# Reading a nanobody interface on YxjF

The surface in question belongs to YxjF, an uncharacterized oxidoreductase from Bacillus subtilis. It runs from a glutamate-rich helix, across a strand bearing alanines and an isoleucine, to a second helix with valine, glutamine and tyrosine side chains.

Target sequence: MRKQVALVTGAAGGIGFEIAREFAREGASVIVSDLRPEACEKAASKLAEEGFDAAAIPYDVTKEAQVADTVNVIQKQYGRLDILVNNAGIQHVAPIEEFPTDTFEQLIKVMLTAPFIAMKHVFPIMKKQQFGRIINIASVNGLVGFAGKSAYNSAKHGVIGLTKVGALEGAPHGITVNALCPGYVDTQLVRNQLSDLSKTRNVPYDSVLEQVIFPLVPQKRLLSVKEIADYAVFLASEKAKGVTGQAVVLDGGYTAQ

Starting nanobody: QWQLVESGGGLVQAGGSLRLSCTASGFTFRNTLSGWYRQTAGNEREWVAFINRFDLIYYADSVKGRFTISRDNAKNTVYLQMNSLKPEDTAVYYCATRAARRGSSSLYWGQGTPVTVSS

In silico complex, binder last:
């Protein structure tokens, strides 16, 4: 990825941060983006300490003016924008009849509307370049349902639809658009869920994975953030020029059952 | 040889204004992360405002609309214009920078300038 420029949203931690790290390891200049300015700068600084070309531009992915300004700053400073990763996400869990409507709308804004806004503003640049790679971080919940996650499931199913449209429109211009659909990934969010399940099910923390999670996962393990990032590196590469419009699942067999 | 010198602090009535200045020597603010933190007694330092190497400006929620940060590269100085001051703004204000040096990501600090806002 030498001389390529990547924008990664939701990149202050978790999957987004590891994607930014692995892109930088491949030689890309990476822009780490997240909502909170201080967290975003800390993440970029950590990558710089590791010897990588990284900078932070914190912004709200749901605010179109901020998206447009960020894309303009990147174009001014680097002269190109090659890779976009839409990874910003939030969660709320409730039964449908108890799910707050304003919370439902907010999840849609962050995980469906925001990827559309970002794509809208990067497409003119990528079309002029005759090269682009757009990766939308979806979920296994973009393919199958999960009770209590009405907004998350709707947004993640919807972004797979957006991926297909973007792929069709980008195809004549050397642009690919794909979704990654992770299952259970070893992140702080998942580790917090293990602690909660340990308490509510009266199961030792060390047994939660085997007794509660792994029965759902044929490989009987969590995926690492590195595995997700390695596939993002492949999708962003020249080698993946024939992969477009796809929902690529990394779930240890979860959805094959 | 790096030095950050803050000035402009003092005692002010609630609703008043102050302008803090921070002048760098031994390095330049151009293309750096530069800004202001503050610390109240018994608490950790909190960020207030910064301007990054792209000249993008960010504020803590507690000061938005009241404080303005700016950078004058010709004078090698970062400013904090503080308007509509509240007693809660009473703190020692520190200039801070993260200049690009090989292998370093730590914030470099000034000695601080006290600000007291009386009711």
């Amino acid at each position: 990825m030498r001389k390529q420029v990547a924008l990664v949203t939701g990149a202050a931690g978790g999957i987004g941060f590891e994607i930014a790290r692995e892109f930088a390891r491949e030689g890309a200049s990476v822009i780490v983006s997240d909502l909170r300015p201080e967290a975003c700068e800390k993440a970029a600084s950590k990558l710089a300490e590791e010897g990588f070309d990284a900078a932070a531009i914190p912004y709200d992915v749901t605010k179109e003016a901020q998206v447009a300004d960020t894309v303009n700053v990147i174009q001014k400073q680097y002269g190109r924008l090659d890779i976009l990763v839409n990874n910003a996400g939030i969660q709320h869990v409730a039964p449908i009849e108890e799910f707050p409507t304003d919370t439902f709308e907010q999840l849609i804004k962050v995980m469906l509307t925001a990827p559309f806004i970002a794509m809208k503003h990067v497409f003119p640049i990528m079309k002029k370049q005759q090269f682009g790679r757009i990766i939308n971080i979806a979920s296994v919940n973009g393919l199958v349902g999960f009770a209590g996650k009405s907004a998350y499931n709707s947004a993640k199913h919807g972004v797979i639809g957006l991926t297909k449209v973007g792929a069709l429109e980008g195809a004549p211009h050397g642009i690919t658009v794909n979704a990654l659909c992770p299952g259970y990934v070893d992140t702080q969010l998942v580790r917090n869920q293990l602690s909660d399940l340990s308490k509510t099910r009266n199961v030792p923390y060390d047994s939660v994975l085997e007794q509660v999670i792994f029965p759902l996962v044929p490989q009987k393990r969590l995926l690492s953030v590195k595995e997700i990032a390695d596939y993002a590196v492949f999708l962003a590469s020249e080698k993946a020029k024939g992969v477009t419009g796809q929902a690529v699942v990394l779930d240890g067999g979860y959805t094959a059952q | 040889q790096w030095q950050l010198v803050e000035s402009g602090g003092g005692l002010v009535q609630a609703g008043g204004s102050l302008r803090l200045s921070c002048t760098a020597s031994g390095f330049t603010f151009r293309n750096t992360l530069s800004g202001w933190y503050r610390q109240t007694a018994g608490n950790e330092r909190e960020w207030v405002a910064f301007i990054n190497r792209f000249d993008l400006i960010y504020y803590a929620d507690s000061v938005k609309g009241r404080f303005t940060i700016s950078r004058d590269n010709a004078k090698n100085t970062v400013y904090l214009q503080m308007n509509s001051l509240k007693p809660e703004d009473t703190a020692v204000y520190y200039c801070a920078t993260r200049a690009a040096r090989r292998g370093s990501s730590s914030l470099y600090w000034g000695q601080g300038t006290p600000v007291t806002v009386s009711s």

Numbering is sequential along each chain and follows no antibody scheme. All structures and effects on binding here are computed estimates that no experiment has tested.

Initially, the binder's Leu33, Trp47, Phe50, Arg98 and Ser105 lie along the acidic helix, while its Phe54 and Leu56 cover target Ile57 and Val73. Each round mutates the parent sequence, meaning the best design so far.

## Round 1

Q: What does glutamine in place of Leu107, in the binder's CDR3, do?

A: It is computed to be favorable and is carried forward. Neither residue keeps a steady hold on the target, so contacts do not explain the gain.

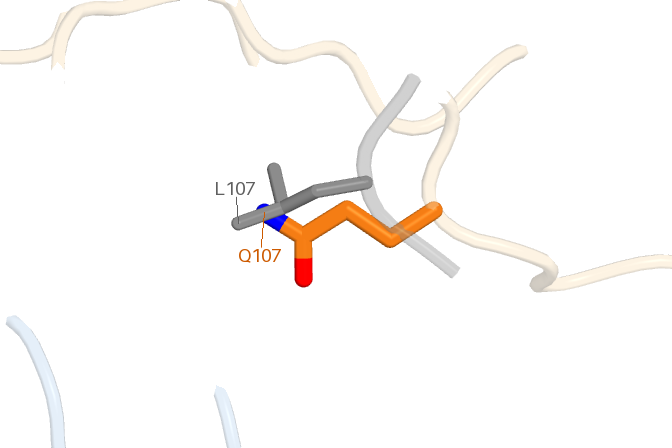
Glutamine (orange) in place of Leu107 (gray), with target residues, blue in other close-ups, too distant to draw. The close-ups each come from a single predicted structure, whose polar contacts are dashed; the text counts only contacts that most of the models share.

## Round 2

Q: How does leucine in place of Phe50, in CDR2, fare?

A: This mutation is computed to be strongly unfavorable, so Phe50 stays. The ring rests against target Pro37 and Glu41, whereas the leucine variant cannot be placed with confidence. A broad, flat side chain probably supports this helix contact better than a smaller, branched one.

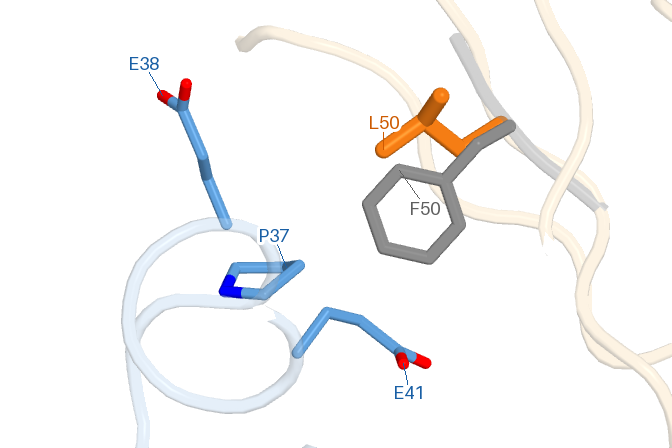
Leucine in place of Phe50, laid onto the parent pose beside target Pro37, Glu38 and Glu41.

## Round 3

Q: What about leucine in place of Ser105, in CDR3?

A: The computed effect is strongly unfavorable, and serine remains. Ser105 touches target Glu49 and hydrogen-bonds to it; with leucine, no reliable pose emerges. Nonpolar bulk may be hard to fit against this polar surface.

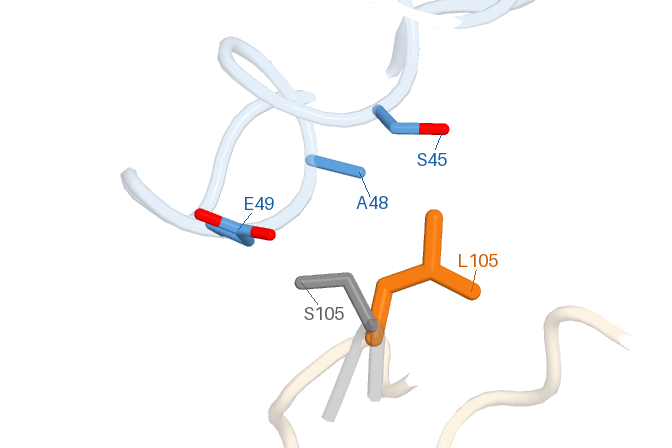
Leucine in place of Ser105, laid onto the parent pose near target Ser45, Ala48 and Glu49.

## Round 4

Q: What follows from glutamine in place of Arg98, in CDR3?

A: It is computed to be about neutral, and the parent sequence stands. Arginine both packs against target Ser45 and hydrogen-bonds to it. Glutamine keeps only the hydrogen bond, which suggests that a polar side chain suffices in this pose.

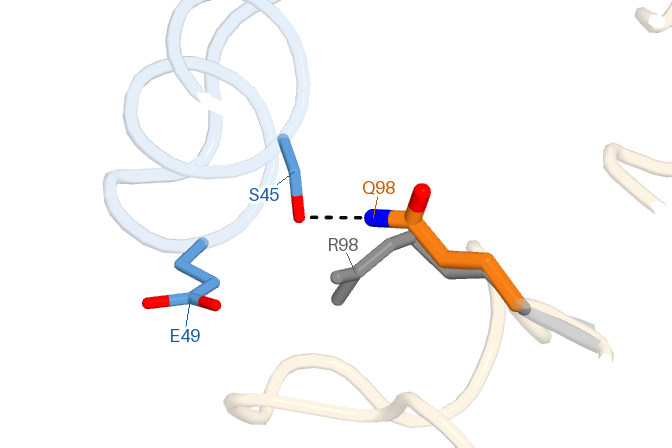
Glutamine in place of Arg98, with target Ser45 and Glu49.

## Round 5

Q: How does serine in place of Arg30, in CDR1, compare?

A: Serine is computed to be unfavorable, so Arg30 is retained. A long, positive side chain gives way to a short, neutral one, but neither contacts the target consistently, leaving the cause unclear.

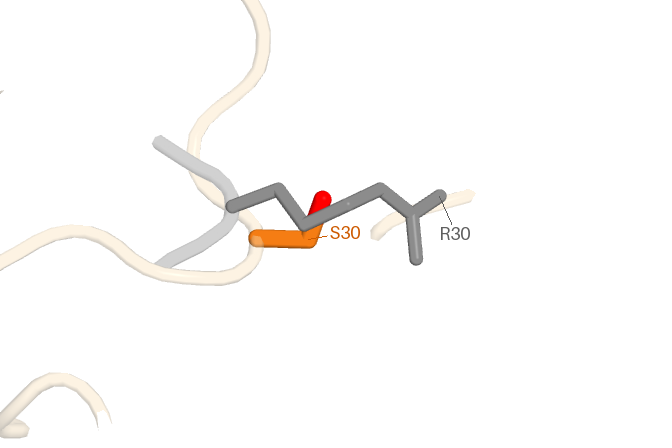
Serine in place of Arg30, with no target residue near enough to draw.

## Round 6

Q: What happens with aspartate in place of Leu33, in CDR1?

A: The mutation is computed to be favorable and joins the parent sequence. Leucine lies against target Glu41; aspartate only grazes target Ala54 and Ala55, and the pose shifts.

Binder Arg53 gains a salt bridge to target Asp53 and a hydrogen bond to the backbone of target Ala54, while binder Arg98 pairs with target Glu41. In exchange, the binder loses Phe50's packing on Pro37, Arg98's packing on Ser45 and Tyr58's hydrogen bond to the Pro58 backbone. The benefit seems indirect: removing leucine may free Glu41 for a charged partner.

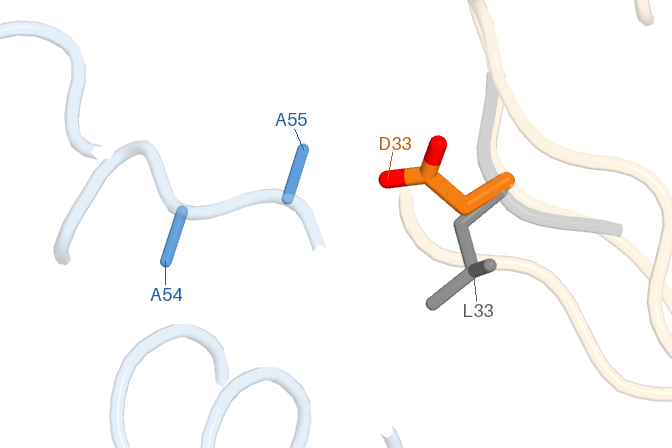
Aspartate in place of Leu33, with the old binder laid onto the new pose near target Ala54 and Ala55.

## Round 7

Q: And valine in place of Ala99, in CDR3?

A: Valine is computed to be favorable and is kept. Neither side chain steadily engages the target, but binder Phe50 now meets target Pro58, and binder Gln107 meets target Ala48. The branched residue may help by adjusting how the loop sits.

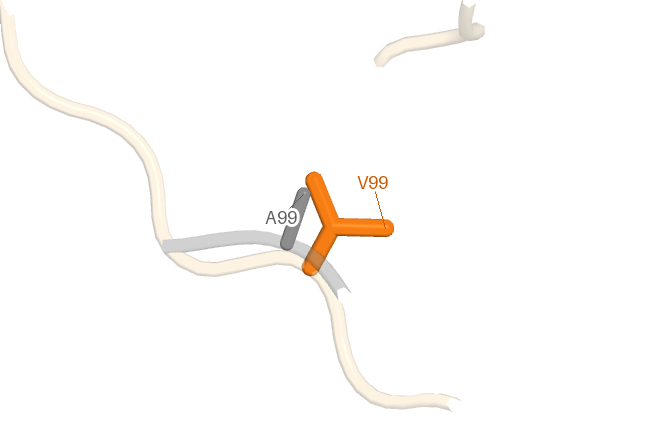
Valine in place of Ala99, with no target residue within drawing range.

## Round 8

Q: What comes of lysine in place of Ala100, in CDR3?

A: The computed result is essentially unchanged, so alanine stays. Alanine just brushes target Asp53, whereas lysine packs against it and forms a salt bridge. However, binder Gln107 loses target Ala48. That loss, or the cost of restraining and desolvating lysine, may cancel the new attraction.

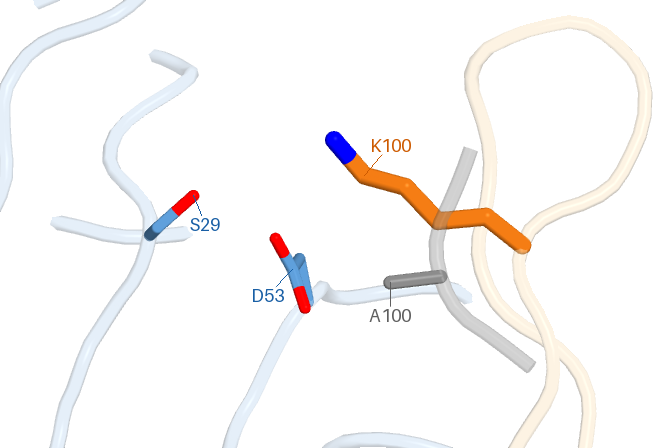
Lysine in place of Ala100, with target Ser29 and Asp53.

## Round 9

Q: How does phenylalanine in place of Leu56, in CDR2, turn out?

A: It is computed to be unfavorable and is set aside. Leucine contacts target Ile57, and the ring reaches Val73 as well. Elsewhere, binder Arg98 loses its hydrogen bond to the target's Ala54 backbone, and binder Gln107 leaves target Ala48. Extra bulk may disturb the wider fit.

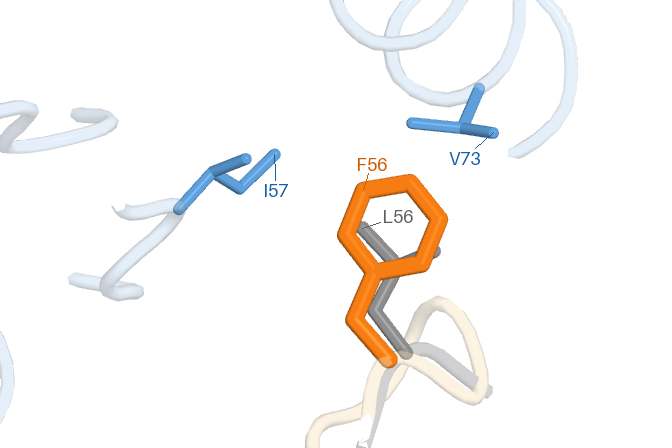
Phenylalanine in place of Leu56, with target Ile57 and Val73.

## Round 10

Q: What is the effect of tyrosine in place of the binder's Arg98?

A: Tyrosine is computed to be strongly unfavorable, and arginine stays. In the current pose, arginine forms a salt bridge with target Glu41, lies along Ala44 and Ala48, and hydrogen-bonds to the Ala54 backbone. Tyrosine offers only packing against target Ser45 and Ala48, while other packing contacts come and go. Arginine's polar bonds probably matter more since the pose shifted.

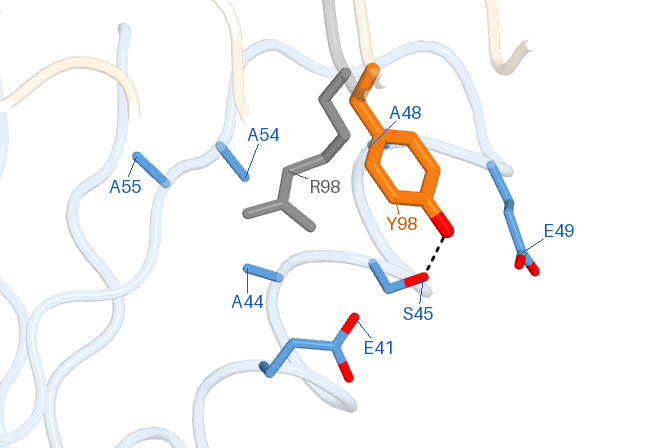
Tyrosine in place of Arg98, with target residues including Glu41, Ser45, Ala48 and Ala54.

## Round 11

Q: Where does tyrosine in place of the binder's Leu56 rank?

A: Its computed effect is unfavorable, so leucine remains. Like phenylalanine, tyrosine adds target Val73 to the Ile57 contact. Binder Phe54 gains target Ile31, but binder Phe50 loses target Pro58. Both aromatic variants suggest that a ring here unsettles the surrounding fit.

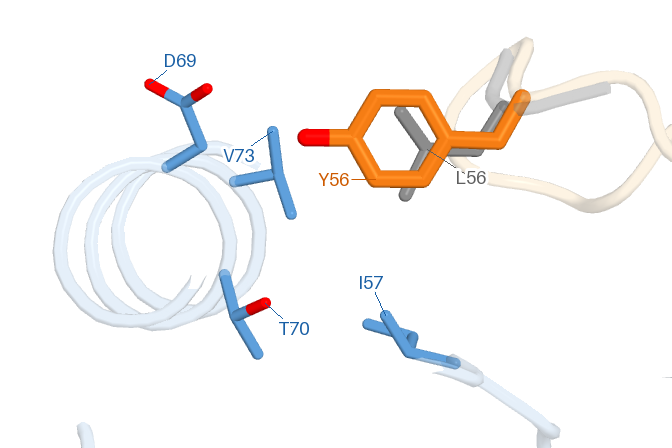
Tyrosine in place of Leu56, with target Ile57, Asp69, Thr70 and Val73.

## Round 12

Q: What does leucine in place of the binder's Arg98 do?

A: This mutation is computed to be unfavorable and is dropped. Leucine retains target Ala48 but cannot make arginine's bonds to Glu41 and Ala54. Binder Tyr37 gains packing on target Glu41, and binder Gln107 loses Ala48. Nonpolar contact again seems a poor substitute for those bonds, though the penalty is smaller than with tyrosine.

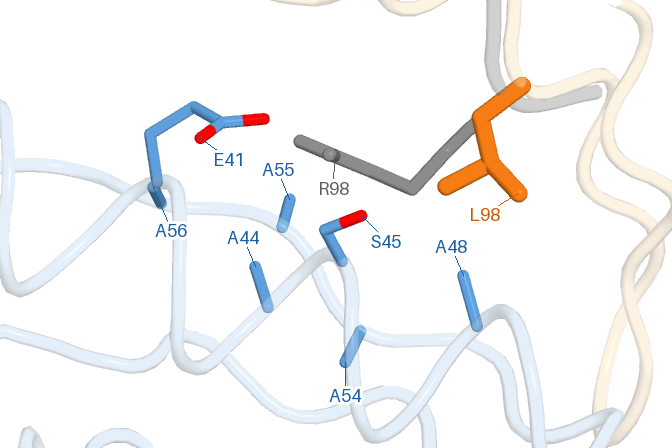
Leucine in place of Arg98, with target residues including Glu41, Ala44, Ala48 and Ala54.

## Round 13

Q: How about glutamate in place of the binder's Leu56?

A: Glutamate is computed to be strongly unfavorable, leaving the parent sequence as it is. Leucine's contact with target Ile57 gives way to a salt bridge with target Lys63 and a hydrogen bond to Gln66, in a different pose. A charge probably suits the nonpolar patch poorly, and the new bonds apparently do not compensate.

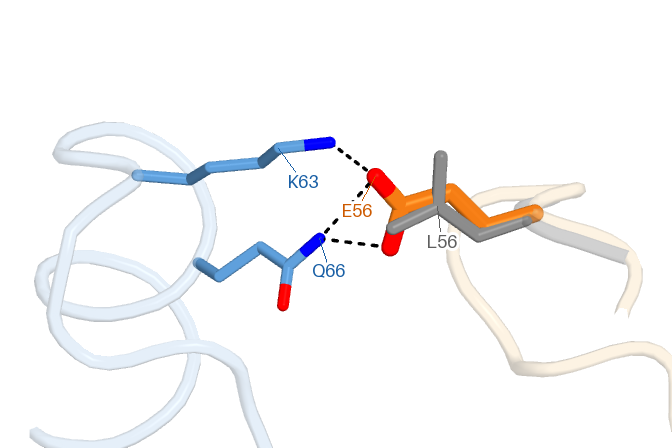
Glutamate in place of Leu56, with the old binder laid onto the new pose near target Lys63 and Gln66.

## Round 14

Q: What happens with glycine in place of the binder's Ser105?

A: Glycine is computed to be favorable and is adopted. It gives up serine's packing on target Ala48 but keeps the backbone-to-backbone hydrogen bond with target Gly51. Binder Ala100 and Gln107 gain contact with target Asp53 and Glu49, respectively. The binder also loses Tyr37's hydrogen bond to Glu41, Phe50's contact with Pro58 and Leu56's with Ile57. Without a side chain here, the loop may settle more comfortably against the target.

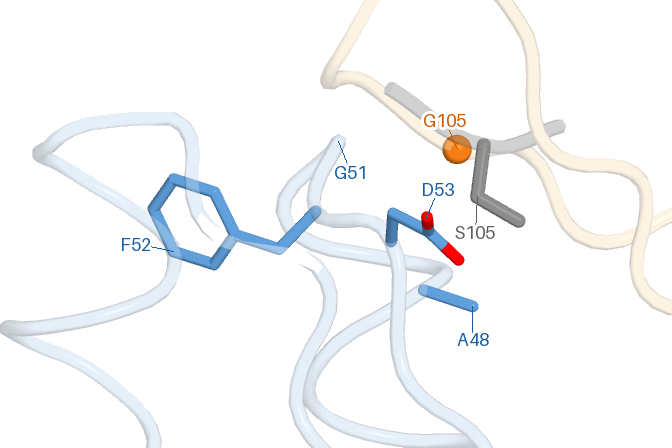
Glycine in place of Ser105, with target Ala48, Gly51, Phe52 and Asp53.

## What the predictions favor

The best design of the series carries Asp33, Val99, Gly105 and Gln107. It is computed to be far more favorable than the start, with a confidently predicted interface.

Final sequence: QWQLVESGGGLVQAGGSLRLSCTASGFTFRNTDSGWYRQTAGNEREWVAFINRFDLIYYADSVKGRFTISRDNAKNTVYLQMNSLKPEDTAVYYCATRVARRGSGSQYWGQGTPVTVSS

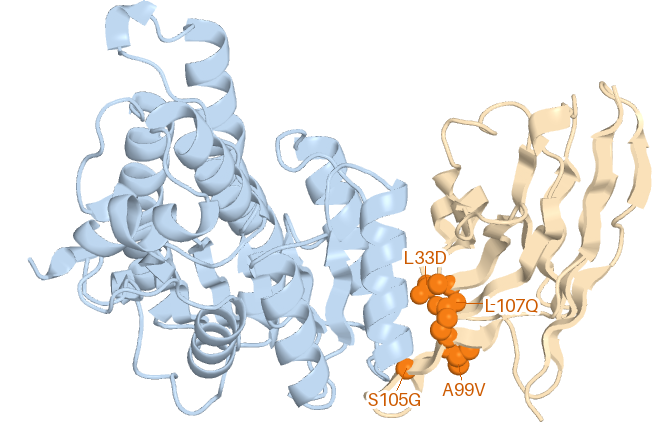
The final complex, with the target pale blue, the binder pale orange and side chains that differ from the start as orange spheres.

The predictions favor aromatic packing combined with well-placed arginines. Binder Trp47 and Phe50 cover the helix around target Glu41, Tyr58 spans target Pro37 and Pro58, and Phe54 occupies the patch around target Ile57, Val73 and Tyr78. Binder Arg53 and Arg98 pair with target Asp53 and Glu41, respectively, and both hydrogen-bond to the target's Ala54 backbone. Of these binder residues, only Phe50 and Arg98 are probed by mutation.

Around that core, the models prefer a binder with aspartate at 33, valine at 99, glycine at 105 and glutamine at 107, keeping Arg30 and Leu56. They disfavor leucine at 50 or 105, a ring or negative charge at 56, and trading Arg98's polar bonds for packing alone.